# Side-chain swaps in a minibinder against a bacterial ATP-binding protein

The target was an ATP-binding protein from Gammaproteobacteria.

Target sequence: MRGGCVHIIFGPIGAGKSTFAFELSKKYKAIKFSTDEWFKTLFFRDIERIPDLTWTFERISRCESQIWSIAKQSINTGNDVVFDLGLQKMTDRERIITICKDLNFHYKLYYLNADKNIRLNRVFERNKSKGKTFEFNVSIEMFEITDKMFEIPTSLELENIEYLNTADKA

Starting binder sequence: HEFNKEEIISQFAKELNENFGMLGRSEGITLPVIQFLLKEDKKAKDAGEIITEDTVKRIVSLLSQ

In silico complex, binder last:
């Protein structure tokens, strides 16, 4: 039996990553890992103040280390995993791909996108439902800045990538 | 031992710049970081603190690289 596949989701804010990760986990009967969910569950109540960024990023790194520890076990028993790890920056995606290649794991990238206005509307609808990790509203200014931080796929990523336009899945 | 407000903002900017690559790993962290920067920019403008405003704007600018 060949090992499982690592399904890697990324895209700009409001692209529908969380919904798609859930759908993939059901389709492949895979454990879904979300950095935001893990950080919230493990550390949100320990956040006293704005912010010790060093403290915060260390805990993000701890979340990822444990996620990999579990994911390796799942893959090695022939089960798939779904990664919703933010992955806004090219260097983050390249690091994940490199780990998969070094471990000889099968992987697939899913680049989710939609028109900016559609993504903005989704974020505002999400504000109304209060469904997010830190329980606060995302303003237009926050959306614009976060959107600019997203880096489009690179040539390294193109070998095993599926492009998904989520605009039609309203 | 004690830091004034401007030194606290400068230390935050230094930590953010040193850890910039980590922001892409979590929307749940990126959004509150951006919200904090926007609030500090507004406080600086309301108080007439130019140095604080410039520091916040430079930090926000770094997020678009």
């Amino acid at each position: 039996m060949r090992g499982g596949c690592v399904h890697i989701i990324f895209g700009p804010i409001g692209a529908g990553k969380s919904t798609f990760a859930f759908e993939l986990s059901k389709k492949y009967k895979a454990i879904k890992f979300s950095t935001d969910e893990w950080f919230k569950t493990l550390f949100f109540r320990d956040i006293e103040r704005i912010p010790d960024l060093t403290w915060t990023f260390e805990r993000i790194s701890r979340c990822e280390s444990q996620i990999w520890s579990i994911a390796k076990q799942s893959i090695n028993t022939g089960n798939d995993v779904v990664f919703d790890l933010g992955l806004q920056k090219m260097t983050d995606r390249e690091r994940i791909i490199t780990i998969c290649k070094d471990l000889n794991f099968h992987y697939k990238l899913y680049y989710l996108n939609a028109d900016k206005n559609i993504r903005l509307n989704r974020v505002f609808e999400r504000n109304k439902s209060k469904g997010k990790t830190f329980e606060f509203n995302v303003s237009i200014e926050m959306f614009e800045i976060t959107d600019k931080m997203f880096e489009i796929p690179t040539s390294l990523e193109l070998e095993n990538i599926e492009y998904l336009n989520t605009a039609d899945k309203a | 031992h004690e830091f004034n407000k401007e030194e606290i903002i400068s230390q935050f900017a230094k930590e953010l710049n040193e850890n910039f690559g980590m922001l892409g790993r979590s929307e749940g962290i990126t959004l509150p970081v951006i919200q904090f920067l926007l609030k500090e920019d507004k406080k600086a403008k309301d108080a007439g603190e130019i140095i604080t405003e410039d520091t916040v704007k430079r930090i926000v600018s770094l997020l678009s690289q």

All structures and binding outcomes described here were computed, and none was checked by experiment.

## 1. Positions 24 and 33

Swapping G to A at position 24 and V to I at position 33 was predicted to improve binding greatly. In the binder's second helix, G24 had formed backbone hydrogen bonds with target L87 and Q88, whereas A24 rested against target K89. In the third helix, V33 had only grazed target L53, and the longer isoleucine packed against it.

The binder also shifted as a whole. Its first helix lost contacts with target L53, and its E15 moved away from the like charge of target D52. Binder K5 gained a salt bridge to target E141, and binder I9 settled against target E144 and I145. Added packing and relief of repulsion may both have helped, but neither swap could be credited alone. This variant became the parent sequence.

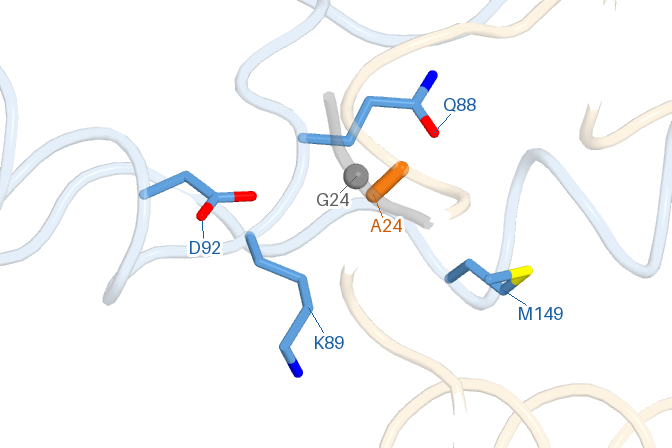
G to A at position 24, with the old residue in gray, the new one in orange, and target Q88, K89, D92 and M149 in blue. Dashes in these pictures mark polar contacts in a single prediction; the description keeps to bonds found in a majority of the models.

## 2. Positions 17 and 22

The pairing of N to S at position 17 with M to L at position 22 was predicted to be neutral. In the first helix, S17 kept the backbone hydrogen bond to target K89 but gave up asparagine's hydrogen bond and packing with target M149. In the second helix, L22 still touched target F57 but no longer reached I60. Those lost contacts seemed dispensable, and the parent sequence stayed as it was.

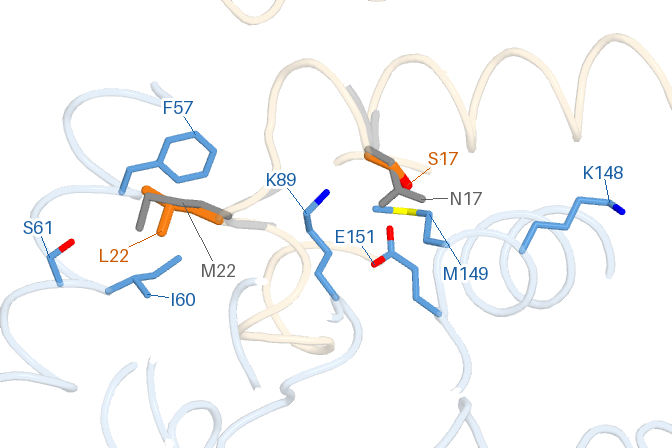
N to S at position 17 and M to L at position 22, with target residues including F57, I60, K89 and M149.

## 3. Positions 17 and 22

Combining N to Y at position 17 with M to L at position 22 was expected to reduce affinity sharply. The binder could not be placed reliably on the target, leaving no new contacts to interpret. Only position 17 distinguished this variant from the previous one, which pointed to the tyrosine. Its ring may have been too bulky for a site beside target K89 and M149 that accepted asparagine or serine.

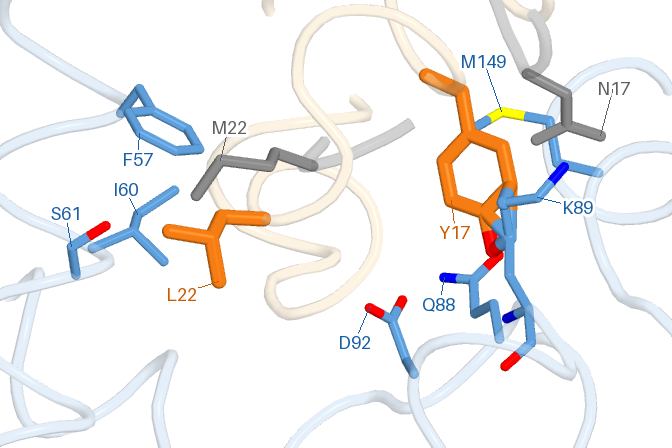
N to Y at position 17 and M to L at position 22, with target residues including F57, I60, K89 and M149.

## 4. Position 21

A swap of G to S at position 21 was predicted to be strongly deleterious. G21, at the start of the binder's second helix, had lain at the edge of contact with target K89 and D92. Serine packed against K89, while binder N17 lost its hydrogen bond to the backbone of target M149. The added side chain may have nudged its neighbors, though such small changes did not explain the size of the effect.

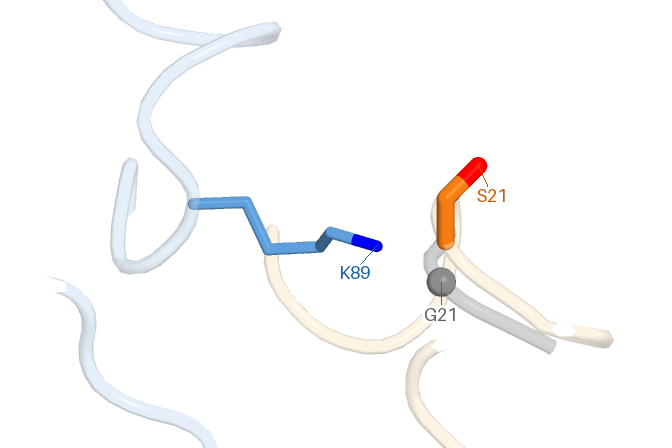
G to S at position 21, beside target K89.

## 5. Position 36

Changing F to A at position 36 was predicted to destabilize the complex severely. This third-helix phenylalanine had no consistent target contact in the parent sequence, yet without it no dependable bound arrangement emerged. The contacts offered no explanation, although the ring might have supported the binder's own fold.

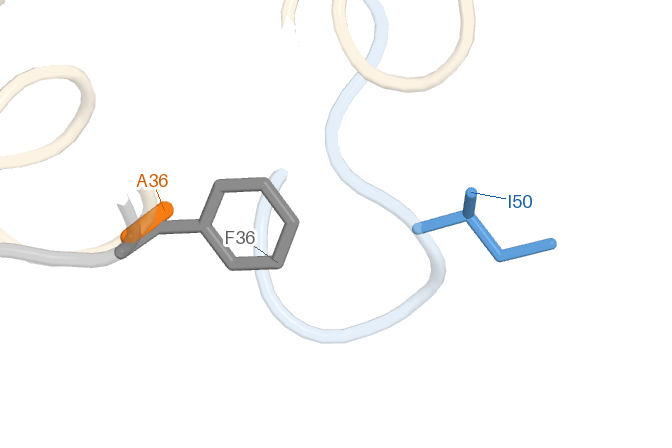
F to A at position 36, with target I50.

## 6. Positions 6 and 25

Together, E to T at position 6 and R to Q at position 25 were predicted to impair binding substantially. Neither residue at position 6, in the first helix, made a lasting target contact. R25, in the second helix, had packed against target I60 and D92 and formed a salt bridge with D92, despite the nearby positive charge of target R95.

Uncharged glutamine made only a backbone hydrogen bond to target L87, and binder S10 and A24 lost their packing on target K148 and K89, respectively. The missing salt bridge was a plausible cause, but the swaps were not tested separately.

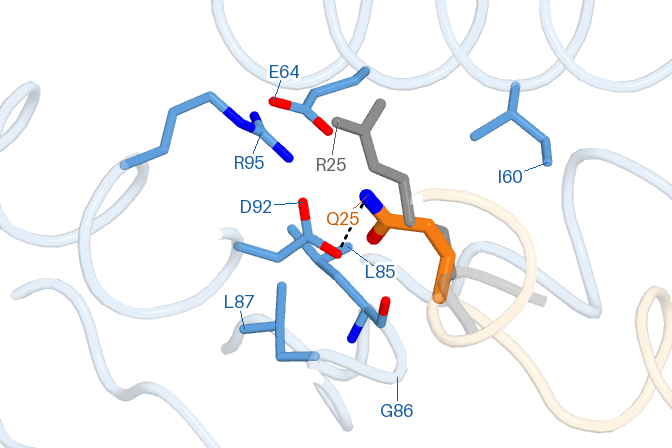
R to Q at position 25, with target residues including I60, E64, L87, D92 and R95.

## 7. Position 10

The variant with S to F at position 10 was expected to reduce affinity greatly. The small serine in the first helix had sat against target K148, and with phenylalanine there the binder's placement became uncertain. A large, rigid ring probably did not fit where the two surfaces came close.

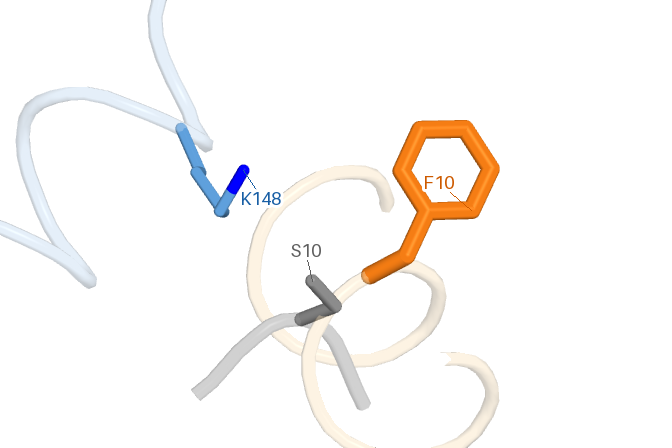
S to F at position 10 near target K148, with the variant laid onto the parent sequence's pose.

## 8. Position 32

Swapping P to I at position 32 was predicted to stabilize the complex. Proline, in the third helix, had touched only target F136. Isoleucine kept that contact and also reached target F44, I50 and F134, so its branched hydrocarbon side chain appeared to fill this hydrophobic patch more completely.

Elsewhere, binder L23 gained a backbone hydrogen bond to target Q88 and packing on M149, while binder R25 stopped packing against target D92. The swap was carried forward, joining A24 and I33 in the parent sequence.

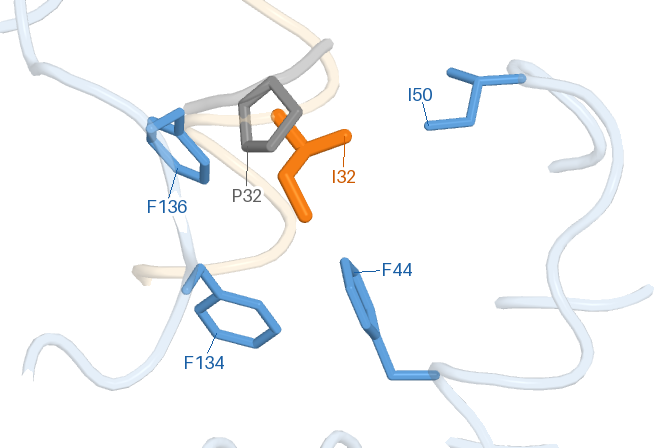
P to I at position 32, among target F44, I50, F134 and F136.

## 9. Position 28

The change of G to N at position 28 was predicted to diminish binding markedly. Near the start of the third helix, asparagine preserved glycine's backbone hydrogen bond to target D36 and added packing against it. Other contacts also appeared, but binder I32 lost target I50, and binder K5 and S10 lost packing on target E141 and K148. Making room for a side chain here may have unsettled the wider interface.

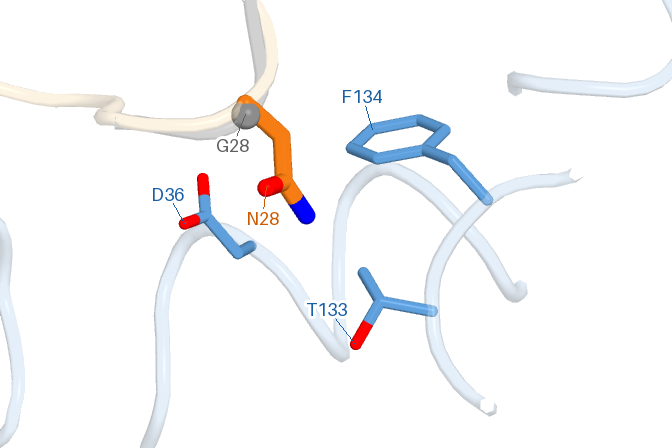
G to N at position 28, with target D36, T133 and F134.

## 10. Position 29

Affinity was expected to stay about the same with I to M at position 29. In the third helix, isoleucine had lain against target F39, T56 and I60, and methionine retained F39 and T56. Among the changes further away, binder E6 gained a salt bridge to target K148 and binder L23 lost target M149. One hydrophobic side chain seemed an adequate substitute for the other, and the swap was not kept.

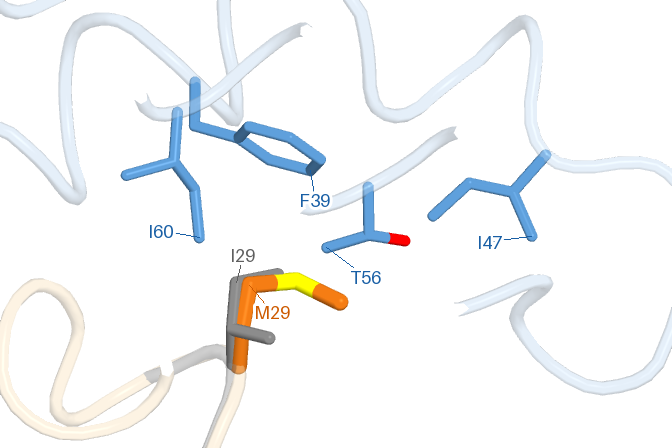
I to M at position 29, with target F39, I47, T56 and I60.

## 11. Positions 13 and 22

A variant carrying A to K at position 13 and M to Y at position 22 was predicted to be highly deleterious. In the first helix, K13 kept alanine's contact with target K148 and added M149. Y22 stayed on target F57 but exchanged I60 for L53. Binder I9 and S10 both lost their hold on target K148.

A lysine beside a target lysine could have been repulsive, and tyrosine could have been too bulky for a site that accepted methionine or leucine. Either swap might have been responsible.

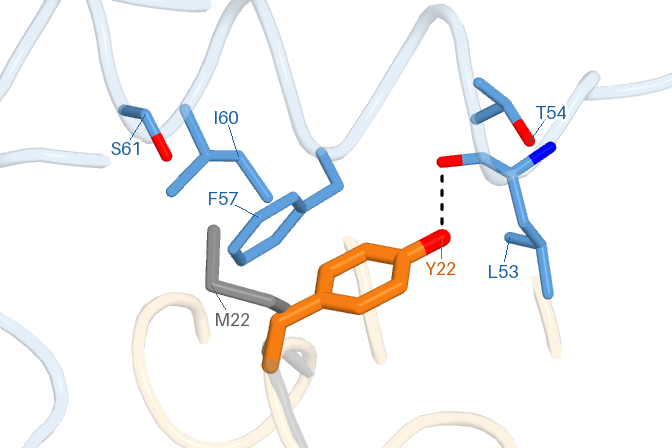
M to Y at position 22, with target L53, T54, F57, I60 and S61.

## 12. Positions 21 and 29

Introducing G to D at position 21 and I to T at position 29 was predicted to leave binding essentially unchanged. Aspartate formed a salt bridge with target K89, which glycine had scarcely reached, and threonine maintained isoleucine's contacts with target F39, T56 and I60.

Position 21 therefore did not strictly require glycine. The charge pairing may have repaid a cost that serine could not, although the second swap complicated that comparison. Neither was adopted.

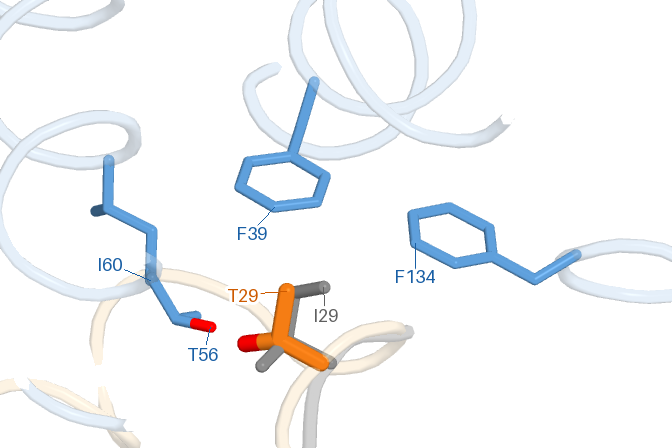
I to T at position 29, with target F39, T56, I60 and F134.

## 13. Positions 23 and 26

The swaps L to A at position 23 and S to M at position 26 were predicted to impair binding. In the second helix, A23 still touched target F57 but lacked leucine's packing on M149 and backbone hydrogen bond to Q88. In the following loop, M26 traded serine's hydrogen bond to target D36 for packing across T35, D36, F39, I60 and F134.

Binder A24 also lost its backbone hydrogen bonds to target L87 and Q88. The broader packing apparently failed to make up for these losses, even with a new salt bridge from binder E27 to target R126.

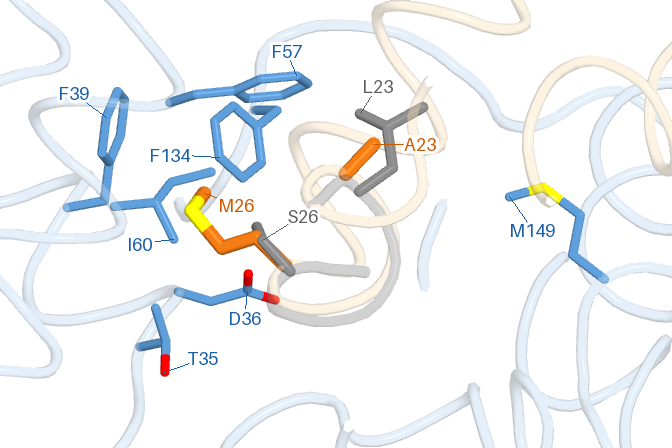
L to A at position 23 and S to M at position 26, with target residues including D36, F39, F57 and M149.

## 14. Position 27

Exchanging E to Y at position 27 was predicted to be neutral. At the start of the third helix, glutamate had touched target I13 and formed a salt bridge with target K17. Tyrosine packed against target I13, K17, G86, Q88 and T146, hydrogen-bonded to the backbone of G11, and bonded to D36 through its own backbone. These gains may have roughly balanced the lost charge pair. The parent sequence retained E27.

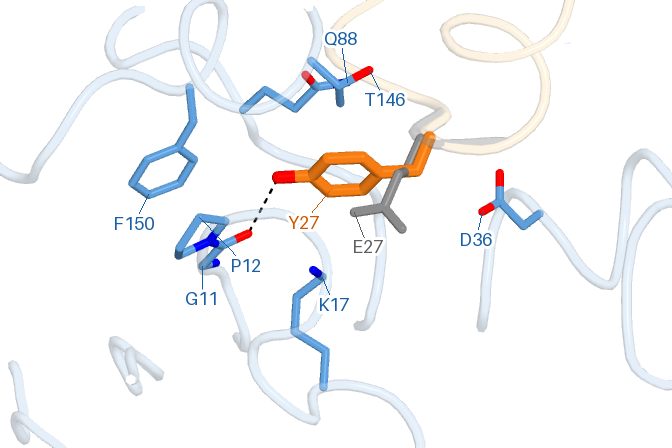
E to Y at position 27, with target residues including G11, K17, D36, Q88 and T146.

## 15. Position 16

A swap of L to S at position 16 was predicted to destabilize the complex considerably. Leucine in the first helix had rested on target M149, while the short, polar serine found no steady partner. Binder K5 lost its salt bridge to target E141 and binder I9 lost target E144, as binder F12 and N19 picked up target L53 and F57. The leucine probably helped hold this helix in place.

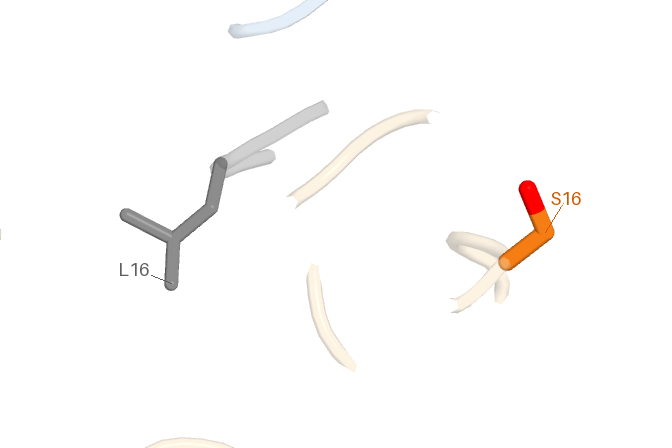
L to S at position 16, with the old binder laid onto the new pose and no target residue close enough to draw.

## 16. Positions 27 and 29

With E to A at position 27 and I to Y at position 29, the complex was predicted to be about as stable as before. Alanine gave up the contact with target I13 and the salt bridge to K17, making a backbone hydrogen bond to D36 instead. Tyrosine left target F39 and I60, packed against L53 and T56, and hydrogen-bonded to T56. Both positions again appeared tolerant, and the parent sequence was unchanged.

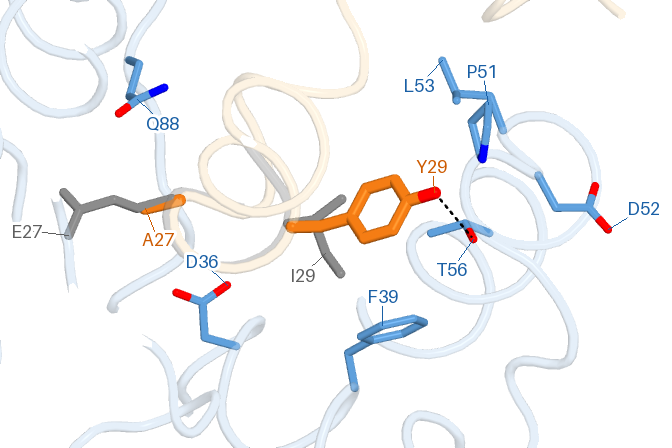
E to A at position 27 and I to Y at position 29, with target residues including D36, F39, L53 and T56.

## 17. Positions 16 and 29

Pairing L to E at position 16 with I to V at position 29 was expected to reduce affinity steeply. Glutamate lost leucine's contact with target M149, whereas valine preserved the packing on target F39, T56 and I60. Along the first helix, binder I9, S10 and F12 lost target E144, K148 and I145, respectively. Position 16 was the likelier cause, given the serine result there and the tolerance of position 29, though this variant did not isolate it.

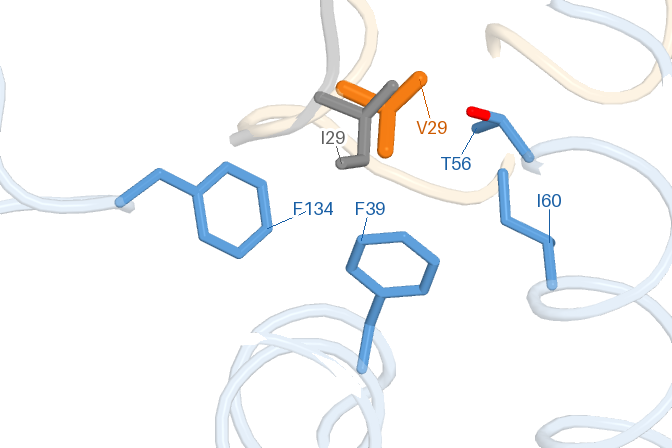
I to V at position 29, with target F39, T56, I60 and F134.

## 18. Positions 20 and 32

The combination of F to L at position 20 and I to T at position 32 was predicted to diminish binding greatly. F20, in the loop after the first helix, had lain against target L53 and F57, but leucine only brushed target K89 and M149. T32 held on to target I50 and F136 while losing F44 and F134.

The first helix also lost contacts with target E141 and E144 and gained others at P51 and L53. Both swaps reduced hydrophobic packing, and either could have driven the result.

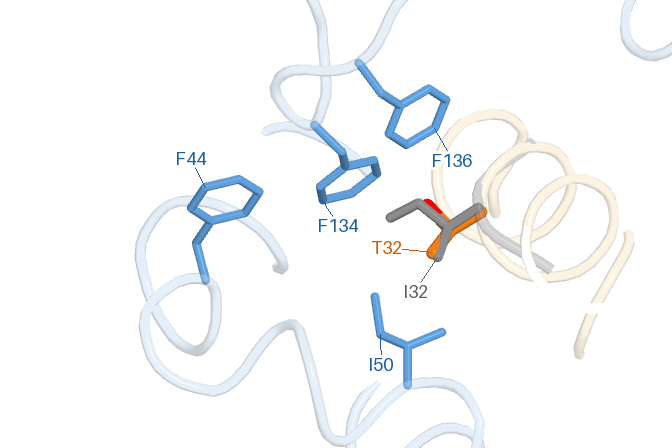
I to T at position 32, with target F44, I50, F134 and F136.

## 19. Positions 34 and 38

Swapping I to L at position 34 and L to P at position 38 was predicted to be severely deleterious. Both sat in the third helix. L34 kept target M142 and I145 but lost T146, and P38 retained none of leucine's packing on target E141, M142 and I145. Proline lacks the backbone amide hydrogen used in helical hydrogen bonds, so it may also have distorted the helix. Its share of the effect could not be separated from that of L34.

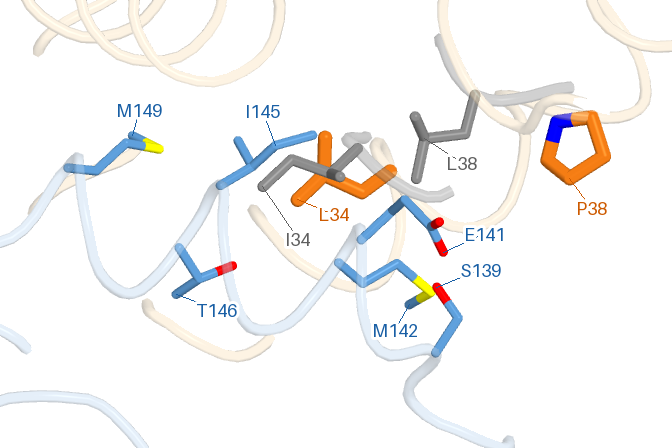
I to L at position 34 and L to P at position 38, with target residues including E141, M142, I145 and T146.

## The resulting design and what the target favored

The best design overall was variant 8, which carried G to A at position 24, P to I at position 32 and V to I at position 33. Together these swaps were expected to enhance affinity greatly over the starting binder, and the interface was modelled with confidence.

Final binder sequence: HEFNKEEIISQFAKELNENFGMLARSEGITLIIIQFLLKEDKKAKDAGEIITEDTVKRIVSLLSQ

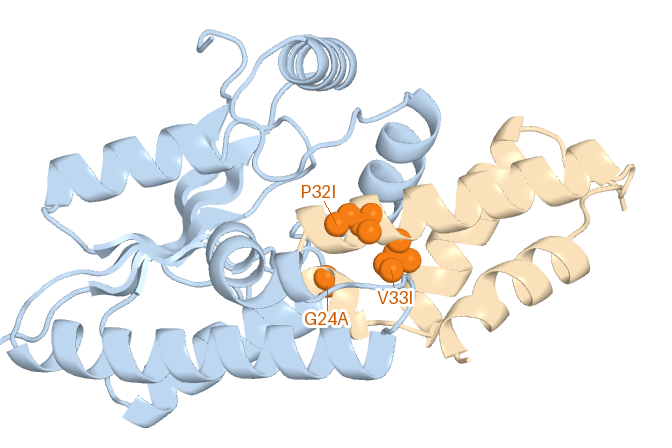
The whole final complex, with the target in pale blue, the binder in pale orange, and side chains that differ from the start as orange spheres.

The predictions favored a broad hydrophobic interface. The clearest preferences were for binder I32 against target F44, I50, F134 and F136, and binder L16 against target M149. Paired swaps suggested, less directly, keeping aromatic F20 and aliphatic L23 and I33 on the target's L53 and F57 surface, and binder I34 and L38 on target M142 and I145. Binder L31 also packed widely but was never varied.

Among polar contacts, the predictions appeared to favor a positive residue at binder position 25 facing target E64 and D92, a hydrogen bond from binder S26 to target D36, and backbone pairing between binder A24 and target L87 and Q88. Small residues were preferred at binder positions 10 and 28. Positions 27 and 29 accepted varied side chains without a predicted gain.

The predictions argued against bulky rings at binder positions 10 and 17, polar residues at 16, serine at 21, alanine at 36 and, less certainly, proline at 38. They favored filling an available hydrophobic patch while preserving the surrounding interface, since extra contacts often brought no predicted benefit when existing ones were displaced.